Side-chain replacements in a nanobody against a phage tail assembly chaperone

The starting design was a 123-residue nanobody modelled against a mostly helical surface of a phage tail assembly chaperone from Enterobacterales.

Target: MAKFTLNPNPIFKADVKIRVAGKSEPEVVTFTFKHLPMSKLDELKNEPVNKFFTQIIADWAIEEPYNEDNLKLLFDNYPSAAVAITTTYYNELLGNREKN

Starting nanobody: QVQLQESGGGLVQAGGSLRLTCALSERTSSFLFLGWFRQPPGKEREFVASLFVQFDWAHYTDSVKGRFTISRDNAENTLYLQMNSLKTEDTAVYYCAAVRPGDGTDDDYFSYWGQGTQVTVSS

Computed backbone of the complex, before any changes:
């Protein structure tokens, strides 16, 4: 049984639903995220937008390797992916799950 | 309960411009994301644009990049979509949407939706 501490696990996994043109169901992609303090997330507002994503993402379960070029390709090919990743990340940090 | 109401839709010729307005019941700064979606005739609702409010970072679907601009006015509780160089394929009902940090969301990752405004682009 894991003990609660002030030092959270540095990473966590979550499923991100990404809409694909022509499909009725979103594709589910598992991301490995970095547990950043809220103070660090606030500091990222002064950085280029791609820095935010590379700071919060450690890895993904997509067949192609996780790197900055492939992250840009993901956003180029799947225009809603940025909001899906970001919303999922904050929901996990705040302890809320996707539901209505 | 957050309320959103779109306005500014209408009939416009191809090549023209429209500015959509979304009035929110609270300041835009209270949201994680604000967004615009559209539902073309006989098609599913599709993503158009989003604004990551904390950083004012905009993301656009590829077909509108360079033509549409999402923006907000926090003092006026308002979200905008400036639509330039309109094409007949931009014809749709346009919806604004919002989500707060930690709120439950639908499959499009938004919690609150407007009722829609019709945009019709004629050739």
């Amino acid at each position: 049984m894991a003990k609660f501490t002030l030092n959270p696990n540095p990473i966590f996994k979550a499923d991100v639903k990404i809409r694909v043109a022509g499909k009725s169901e979103p594709e589910v992609v598992t991301f490995t995220f970095k547990h950043l303090p809220m103070s660090k997330l606030d500091e990222l507002k002064n950085e280029p937008v791609n820095k935010f994503f590379t700071q919060i993402i450690a890895d993904w379960a997509i067949e192609e390797p996780y790197n900055e070029d492939n992250l840009k390709l993901l956003f180029d090919n799947y225009p809603s992916a940025a909001v899906a990743i970001t919303t999922t990340y904050y929901n996990e940090l705040l302890g809320n799950r996707e539901k209505n | 309960q957050v309320q959103l109401q779109e306005s500014g839709g209408g009939l416009v010729q191809a090549g023209g411009s429209l500015r959509l307005t979304c009035a929110l019941s609270e300041r835009t700064s209270s949201f994680l994301f604000l967004g615009w979606f559209r539902q073309p005739p006989g098609k599913e609702r599709e993503f158009v644009a989003s604004l990551f409010v904390q950083f004012d970072w905009a993301h656009y679907t590829d077909s509108v990049k360079g033509r549409f601009t999402i923006s907000r006015d926090n003092a006026e509780n308002t979200l905008y979509l400036q639509m330039n160089s309109l094409k007949t394929e931009d014809t749709a009902v346009y919806y604004c949407a919002a989500v707060r940090p930690g709120d439950g969301t639908d499959d499009d990752y938004f919690s609150y939706w407007g009722q829609g405004t019709q945009v019709t682009v004629s050739s």

Numbering runs sequentially along each chain, with no antibody scheme. The binder's CDR1 lay along the target helix running from Val83 to Tyr90, and its CDR2 covered target Leu44, Lys45, Val49 and Phe52. CDR3 reached target Lys17, Arg19 and Leu94, while framework Lys65 formed a salt bridge with target Asp76.

All structures and effects here were computed, not measured by experiment. Each variant was built on the best design so far and compared with it, and only predicted improvements were carried forward.

The first variant was S111A, at a CDR3 serine with no steady target contact. I'd call it neutral for predicted binding. Ala111 stayed clear of the target too, and although binder Asp107 gained a salt bridge with target Arg19, the starting design stood.

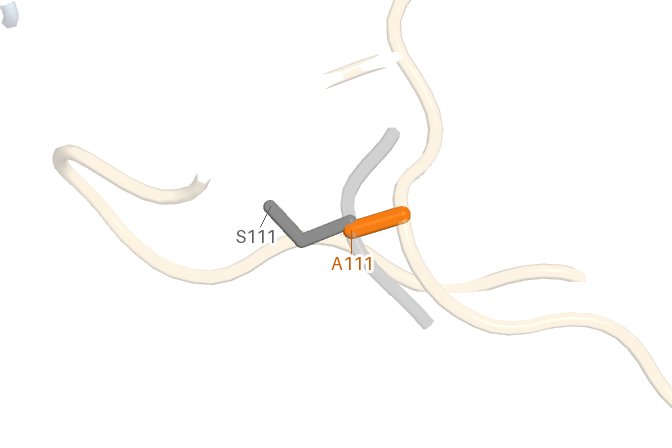
S111A, with no target residue near enough to draw; close-ups show the old side chain in gray, the new in orange and target residues in blue. Each close-up shows one of several predicted models, with close polar atoms joined by dashes; a bond that most other predictions lack is treated as absent in the text.

F55L replaced the CDR2 phenylalanine resting on target Leu44, Lys45 and Phe52. Predicted binding strength seemed far higher, and this became the best design so far. Leu55 traded target Leu44 for Val49. Binder Leu32, Phe33 and Phe52 gained packing on target Thr86, Ala82 and Phe53, respectively. Binder Gln54 lost its hydrogen bond to target Tyr90, but binder Asp62 was no longer near the like-charged target Asp76. The smaller side chain may have let this particular design settle more snugly.

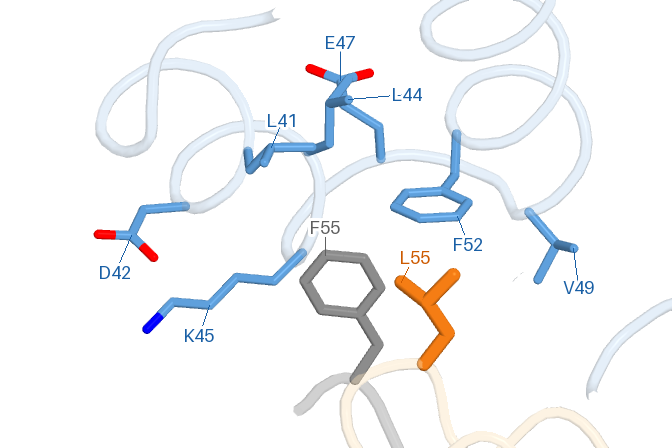
F55L among target Leu44, Lys45, Val49 and Phe52.

P101K/D103N altered CDR3, where Pro101 packed on target Tyr90 and the Asp103 backbone hydrogen-bonded to target Asn91. Once the pair was introduced, the nanobody became a much weaker binder in the prediction, with no reliable placement on the target. Losing the proline's rigidity could have unsettled the loop, but neither replacement was tested alone.

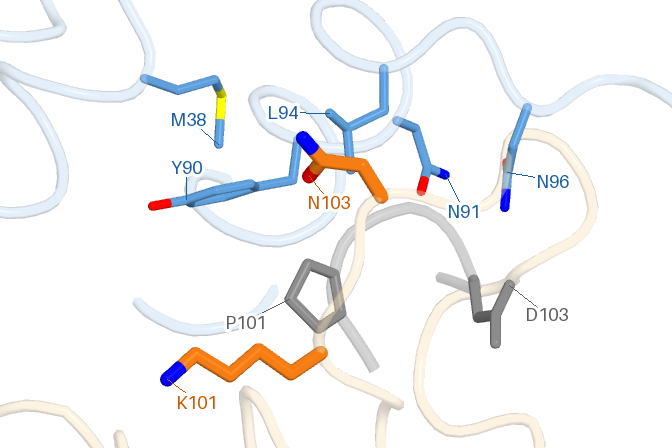
P101K/D103N laid onto the earlier pose, near target Tyr90, Asn91 and Leu94.

G102S/G104H replaced CDR3 glycines whose backbones hydrogen-bonded to target Asn96 and Asn91, respectively. The predicted outcome was a large loss of affinity, again without a trustworthy pose. Glycine permits tight turns and close backbone approach, so an added side chain at either position may have been enough to interfere.

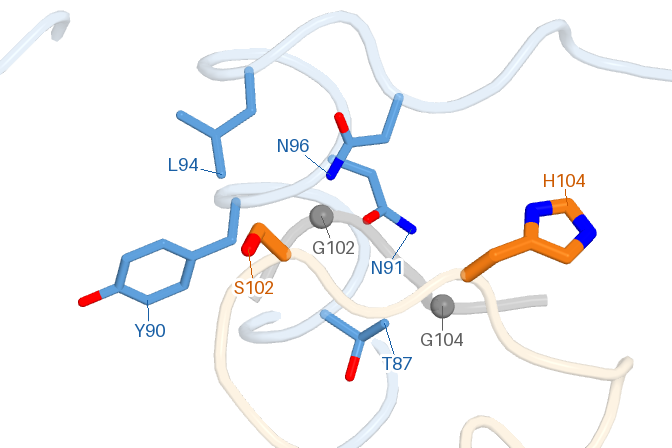
G102S/G104H beside target Asn91, Leu94 and Asn96.

D103E lengthened the acidic residue whose backbone bonded to target Asn91. I'd call it a predicted winner, and it joined F55L in the best design so far. Glu103 kept the charge and the same backbone bond and added nothing, so the contacts did not explain the gain.

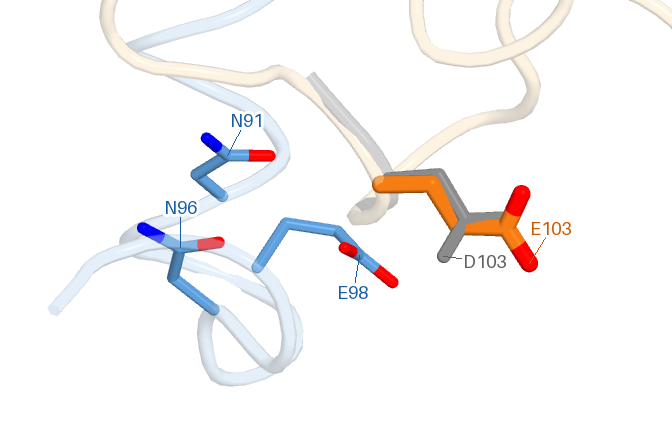
D103E near target Asn91, Asn96 and Glu98.

S111A was then tried on the F55L/D103E design, where Ser111 still had no steady contact. Computed binding seemed far weaker than for the best design so far. Ala111 remained off the target, yet binder Leu32 lost target Thr87 and binder Phe52 lost target Phe53, while binder Gln54 gained a hydrogen bond to the target Leu41 backbone. Since this replacement had been neutral earlier, any effect was presumably indirect and dependent on the surrounding sequence.

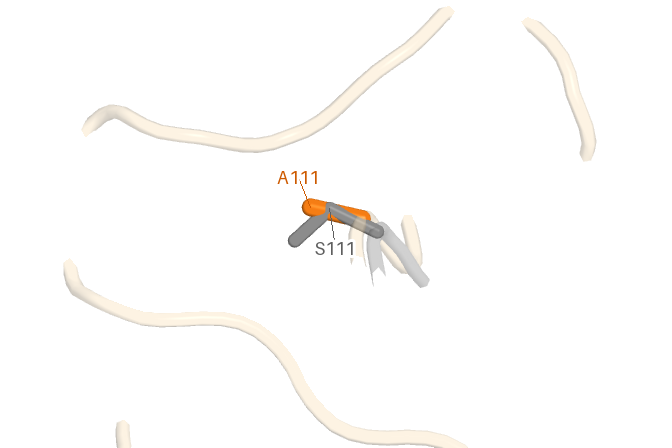
S111A, with no target residue close enough to be drawn.

Q54S shortened the CDR2 glutamine that now lay against target Lys45. With it, the nanobody was predicted to be neither a tighter nor a weaker binder, so Gln54 stayed. Serine still reached the lysine, suggesting that the glutamine's amide contributed little here.

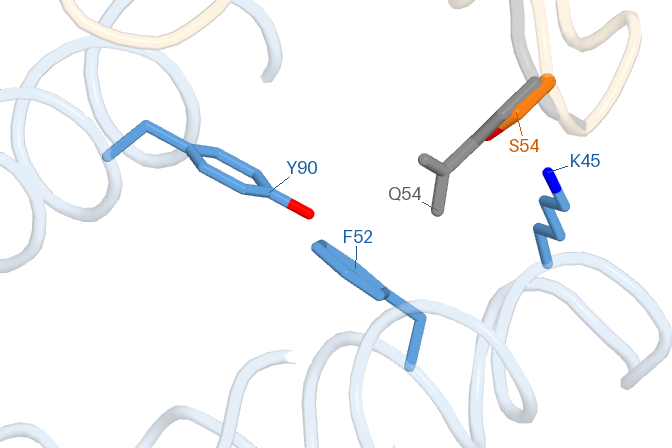
Q54S with target Lys45, Phe52 and Tyr90.

Y109F removed the hydroxyl from a CDR3 tyrosine that hydrogen-bonded to the target Lys17 backbone and packed on Lys17, Ala84 and Thr87. The prediction was a steep drop in affinity. The nanobody adopted a different pose, with Phe109 on target Lys45, Val49 and Phe52 and its backbone bonded to that of Glu47. The hydroxyl had probably helped fix CDR3 to the target strand, which a bare ring could not do.

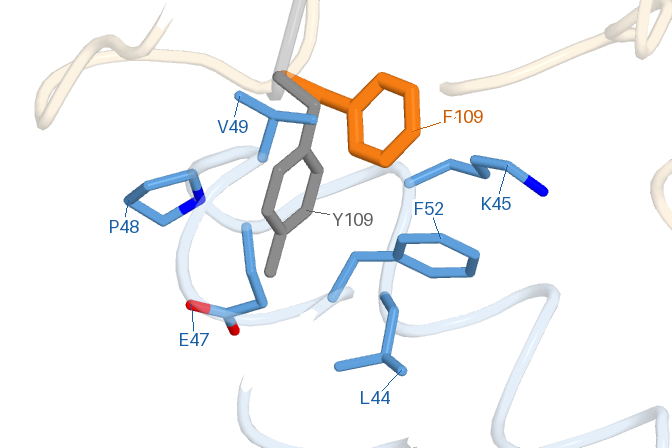
Y109F near target Lys45, Glu47, Val49 and Phe52, with the old binder laid onto the new pose.

F33Y added a hydroxyl to the CDR1 ring sitting on target Ala82, Val83 and Thr86. I'd call it a heavy loser for predicted binding. No dependable pose emerged, perhaps because this largely nonpolar patch offered the hydroxyl neither room nor a partner.

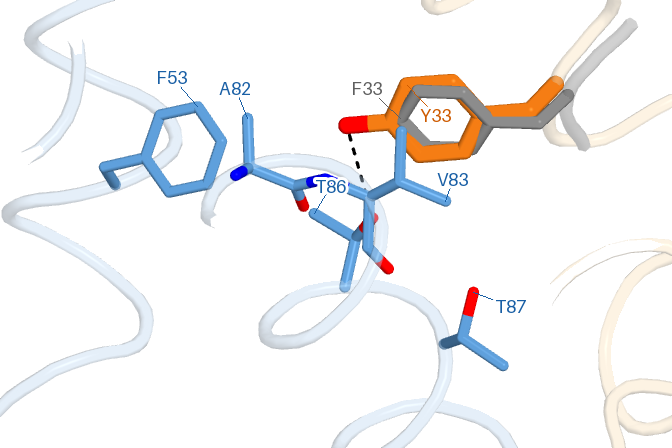
F33Y beside target Phe53, Ala82, Val83 and Thr86.

F33L put a smaller, aliphatic side chain on the same patch. Modelled binding strength seemed far below that of the best design so far, and the placement was again uncertain. Taken with the tyrosine result, this suggested that the site needed phenylalanine's size and flat shape as well as its hydrophobicity.

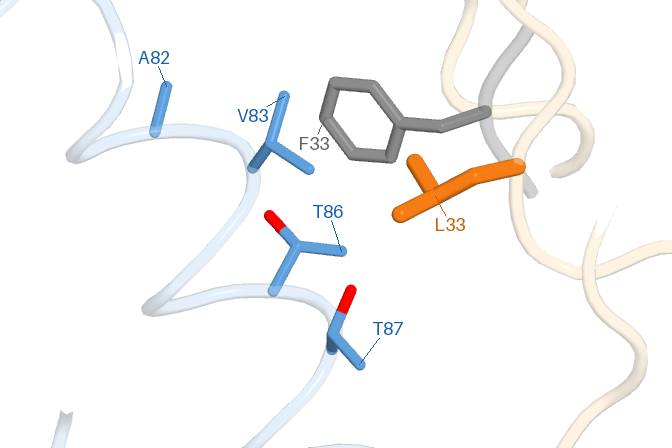
F33L against target Ala82, Val83, Thr86 and Thr87.

D107Y replaced a CDR3 aspartate that only grazed target Arg19. Once it was introduced, the nanobody became a weaker binder by prediction, even though Tyr107 both packed on the arginine and hydrogen-bonded to it. Giving up a negative charge near that basic residue may have cost more than the new contacts returned.

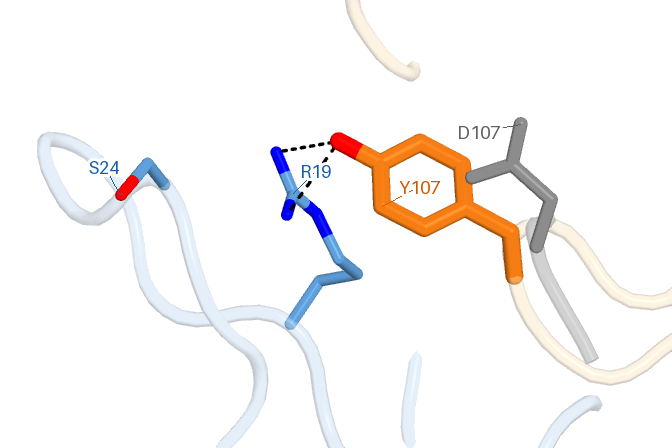
D107Y near target Arg19 and Ser24.

Q54S/L55F combined serine at the position touching target Lys45 with a return to phenylalanine where Leu55 covered target Lys45, Val49 and Phe52. The computed result was a large loss of affinity. The pose changed, leaving Phe55 on target Lys72 and Phe75, and Ser54 brushing Val49, Asn50 and Phe53. Q54S alone had been neutral, so the trouble probably lay with phenylalanine in this setting or with the combination.

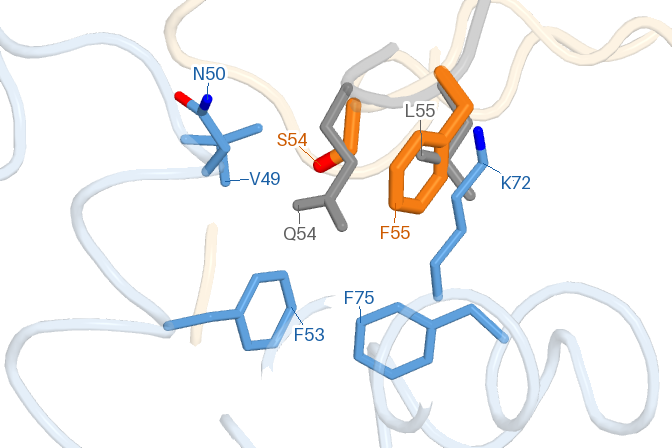
Q54S/L55F near target Val49, Phe53, Lys72 and Phe75, with the old binder laid onto the new pose.

Q54Y/Y109W enlarged both the glutamine on target Lys45 and the tyrosine on target Lys17, Ala84 and Thr87. I'd call the pair a loser by a wide predicted margin. In a different pose, Tyr54 lay on target Asn50, Phe53, Leu71, Lys72 and Phe75, and Trp109 on Pro79, Ser80 and Val83. Loss of the Tyr109 hydroxyl would fit the Y109F result, though the extra bulk at either site could also have contributed.

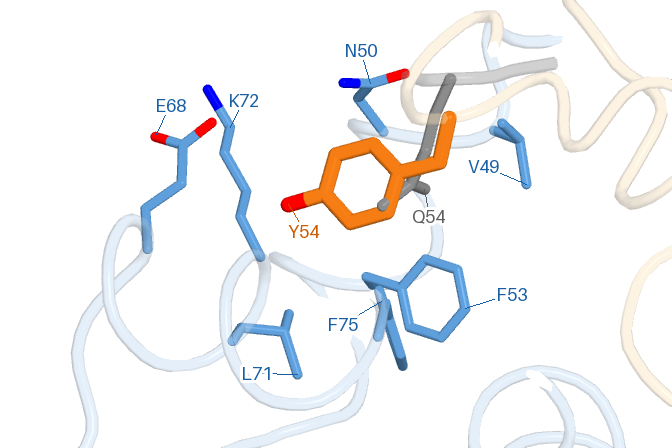
Q54Y near target Asn50, Phe53, Leu71, Lys72 and Phe75, with the old binder laid onto the new pose.

Q54R put a long, positive side chain where glutamine touched target Lys45. Predicted binding seemed much weaker than for the best design so far. Arg54 stayed on Lys45 and hydrogen-bonded to target Tyr90 and the Leu41 backbone, but binder Phe52 lost target Phe53 and binder Leu55 lost target Phe52. Disturbed hydrophobic packing, and possibly repulsion from the lysine, apparently outweighed the new bonds.

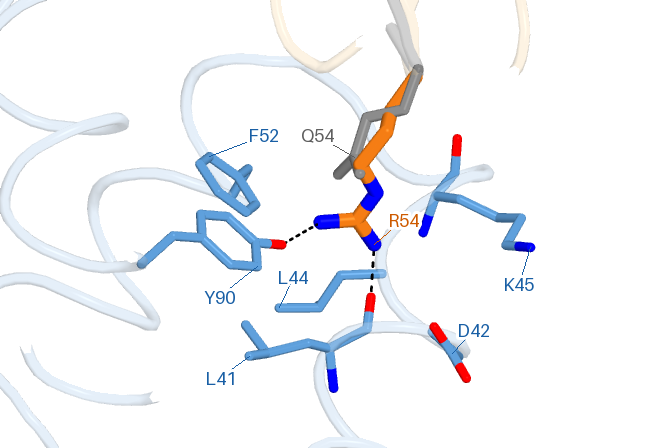
Q54R among target Leu41, Lys45, Phe52 and Tyr90.

T28P/L55F changed a CDR1 threonine with no steady target contact, along with the leucine on target Lys45, Val49 and Phe52. With both introduced, the nanobody became a tighter binder in the model and the new best design so far. Phe55 kept the leucine's partners and added target Leu44, while Pro28 stayed off the target. Binder Phe52 gained target Val49 and binder Val99 gained Thr87, though binder His59 lost Ala82. Proline may have stiffened CDR1 in a way that suited the larger ring, but neither replacement could be credited separately.

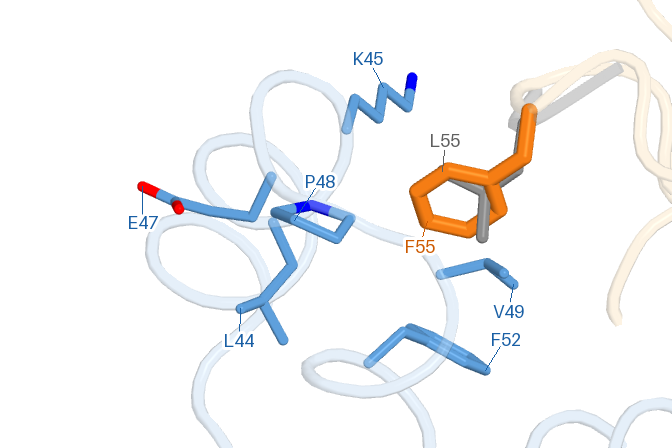
L55F among target Leu44, Lys45, Val49 and Phe52.

F33L/Y109E replaced the ring on target Ala82, Val83 and Thr86 and the tyrosine bonded to the target Lys17 backbone. The predicted outcome was a sharp fall in affinity, with no credible pose. F33L alone had done the same earlier, so this said little about the glutamate.

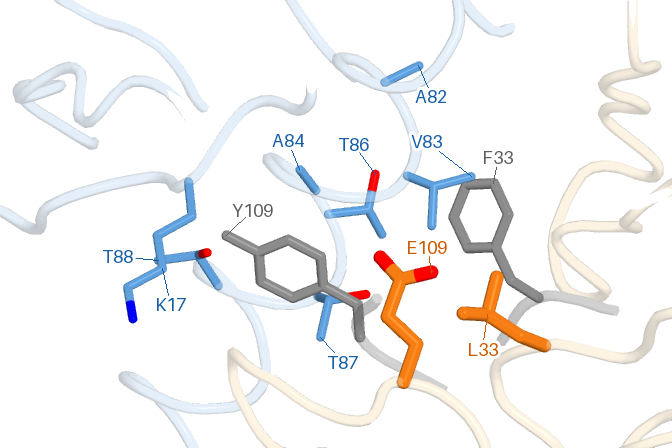
F33L/Y109E with target Lys17, Ala82, Val83, Ala84, Thr86 and Thr87.

G102V added a branched side chain where glycine lightly touched target Tyr90, Asn91 and Leu94. I'd call it a big loser for predicted binding, and no convincing pose remained. As with the serine-containing pair, the likeliest reading was that this turn needed glycine's flexibility or small size.

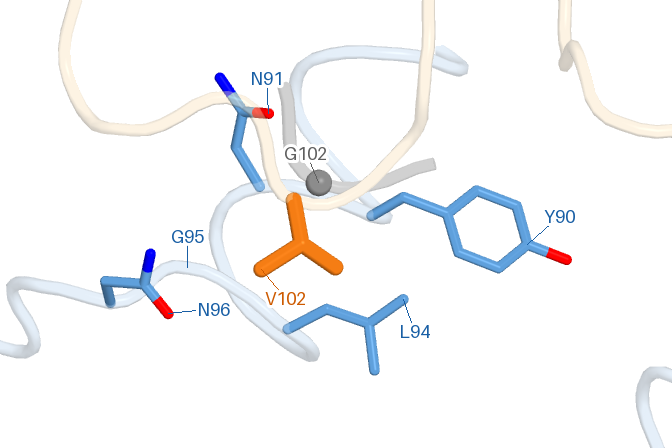
G102V laid onto the earlier pose, beside target Tyr90, Asn91, Leu94 and Asn96.

The best design overall was T28P/D103E, with position 55 back at its original phenylalanine. It had a confidently modelled interface and was predicted to bind far better than the start.

Final nanobody: QVQLQESGGGLVQAGGSLRLTCALSERPSSFLFLGWFRQPPGKEREFVASLFVQFDWAHYTDSVKGRFTISRDNAENTLYLQMNSLKTEDTAVYYCAAVRPGEGTDDDYFSYWGQGTQVTVSS

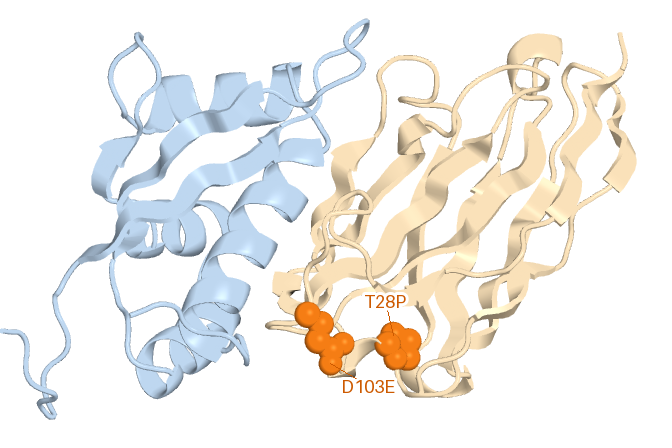
The final complex, with the target in pale blue, the binder in pale orange and side chains that differ from the start as orange spheres.

For this target, the predictions favored a broad hydrophobic core. They preferred phenylalanine at binder position 33, over target Ala82, Val83 and Thr86, with binder Leu32, Phe52 and Trp57 extending the packing. Position 55 suited a hydrophobic side chain against target Lys45, Val49 and Phe52, with leucine or phenylalanine ahead depending on the other replacements; phenylalanine did well when paired with Pro28. Position 54 tolerated a neutral polar residue, either glutamine or serine.

In CDR3, the predictions favored Tyr109 with its hydroxyl on the target Lys17 backbone, and a Pro101-Gly102-Glu103-Gly104 turn presenting its backbone to target Asn91. The final model also kept salt bridges from binder Asp108 to target Arg19 and binder Lys65 to target Asp76. They argued against side chains at the turn's glycines, tyrosine or leucine at 33, arginine at 54 and trading Asp107 for tyrosine. Extra hydrogen bonds did not guarantee a predicted gain, and even a noncontacting position such as Ser111 was not always safe to change.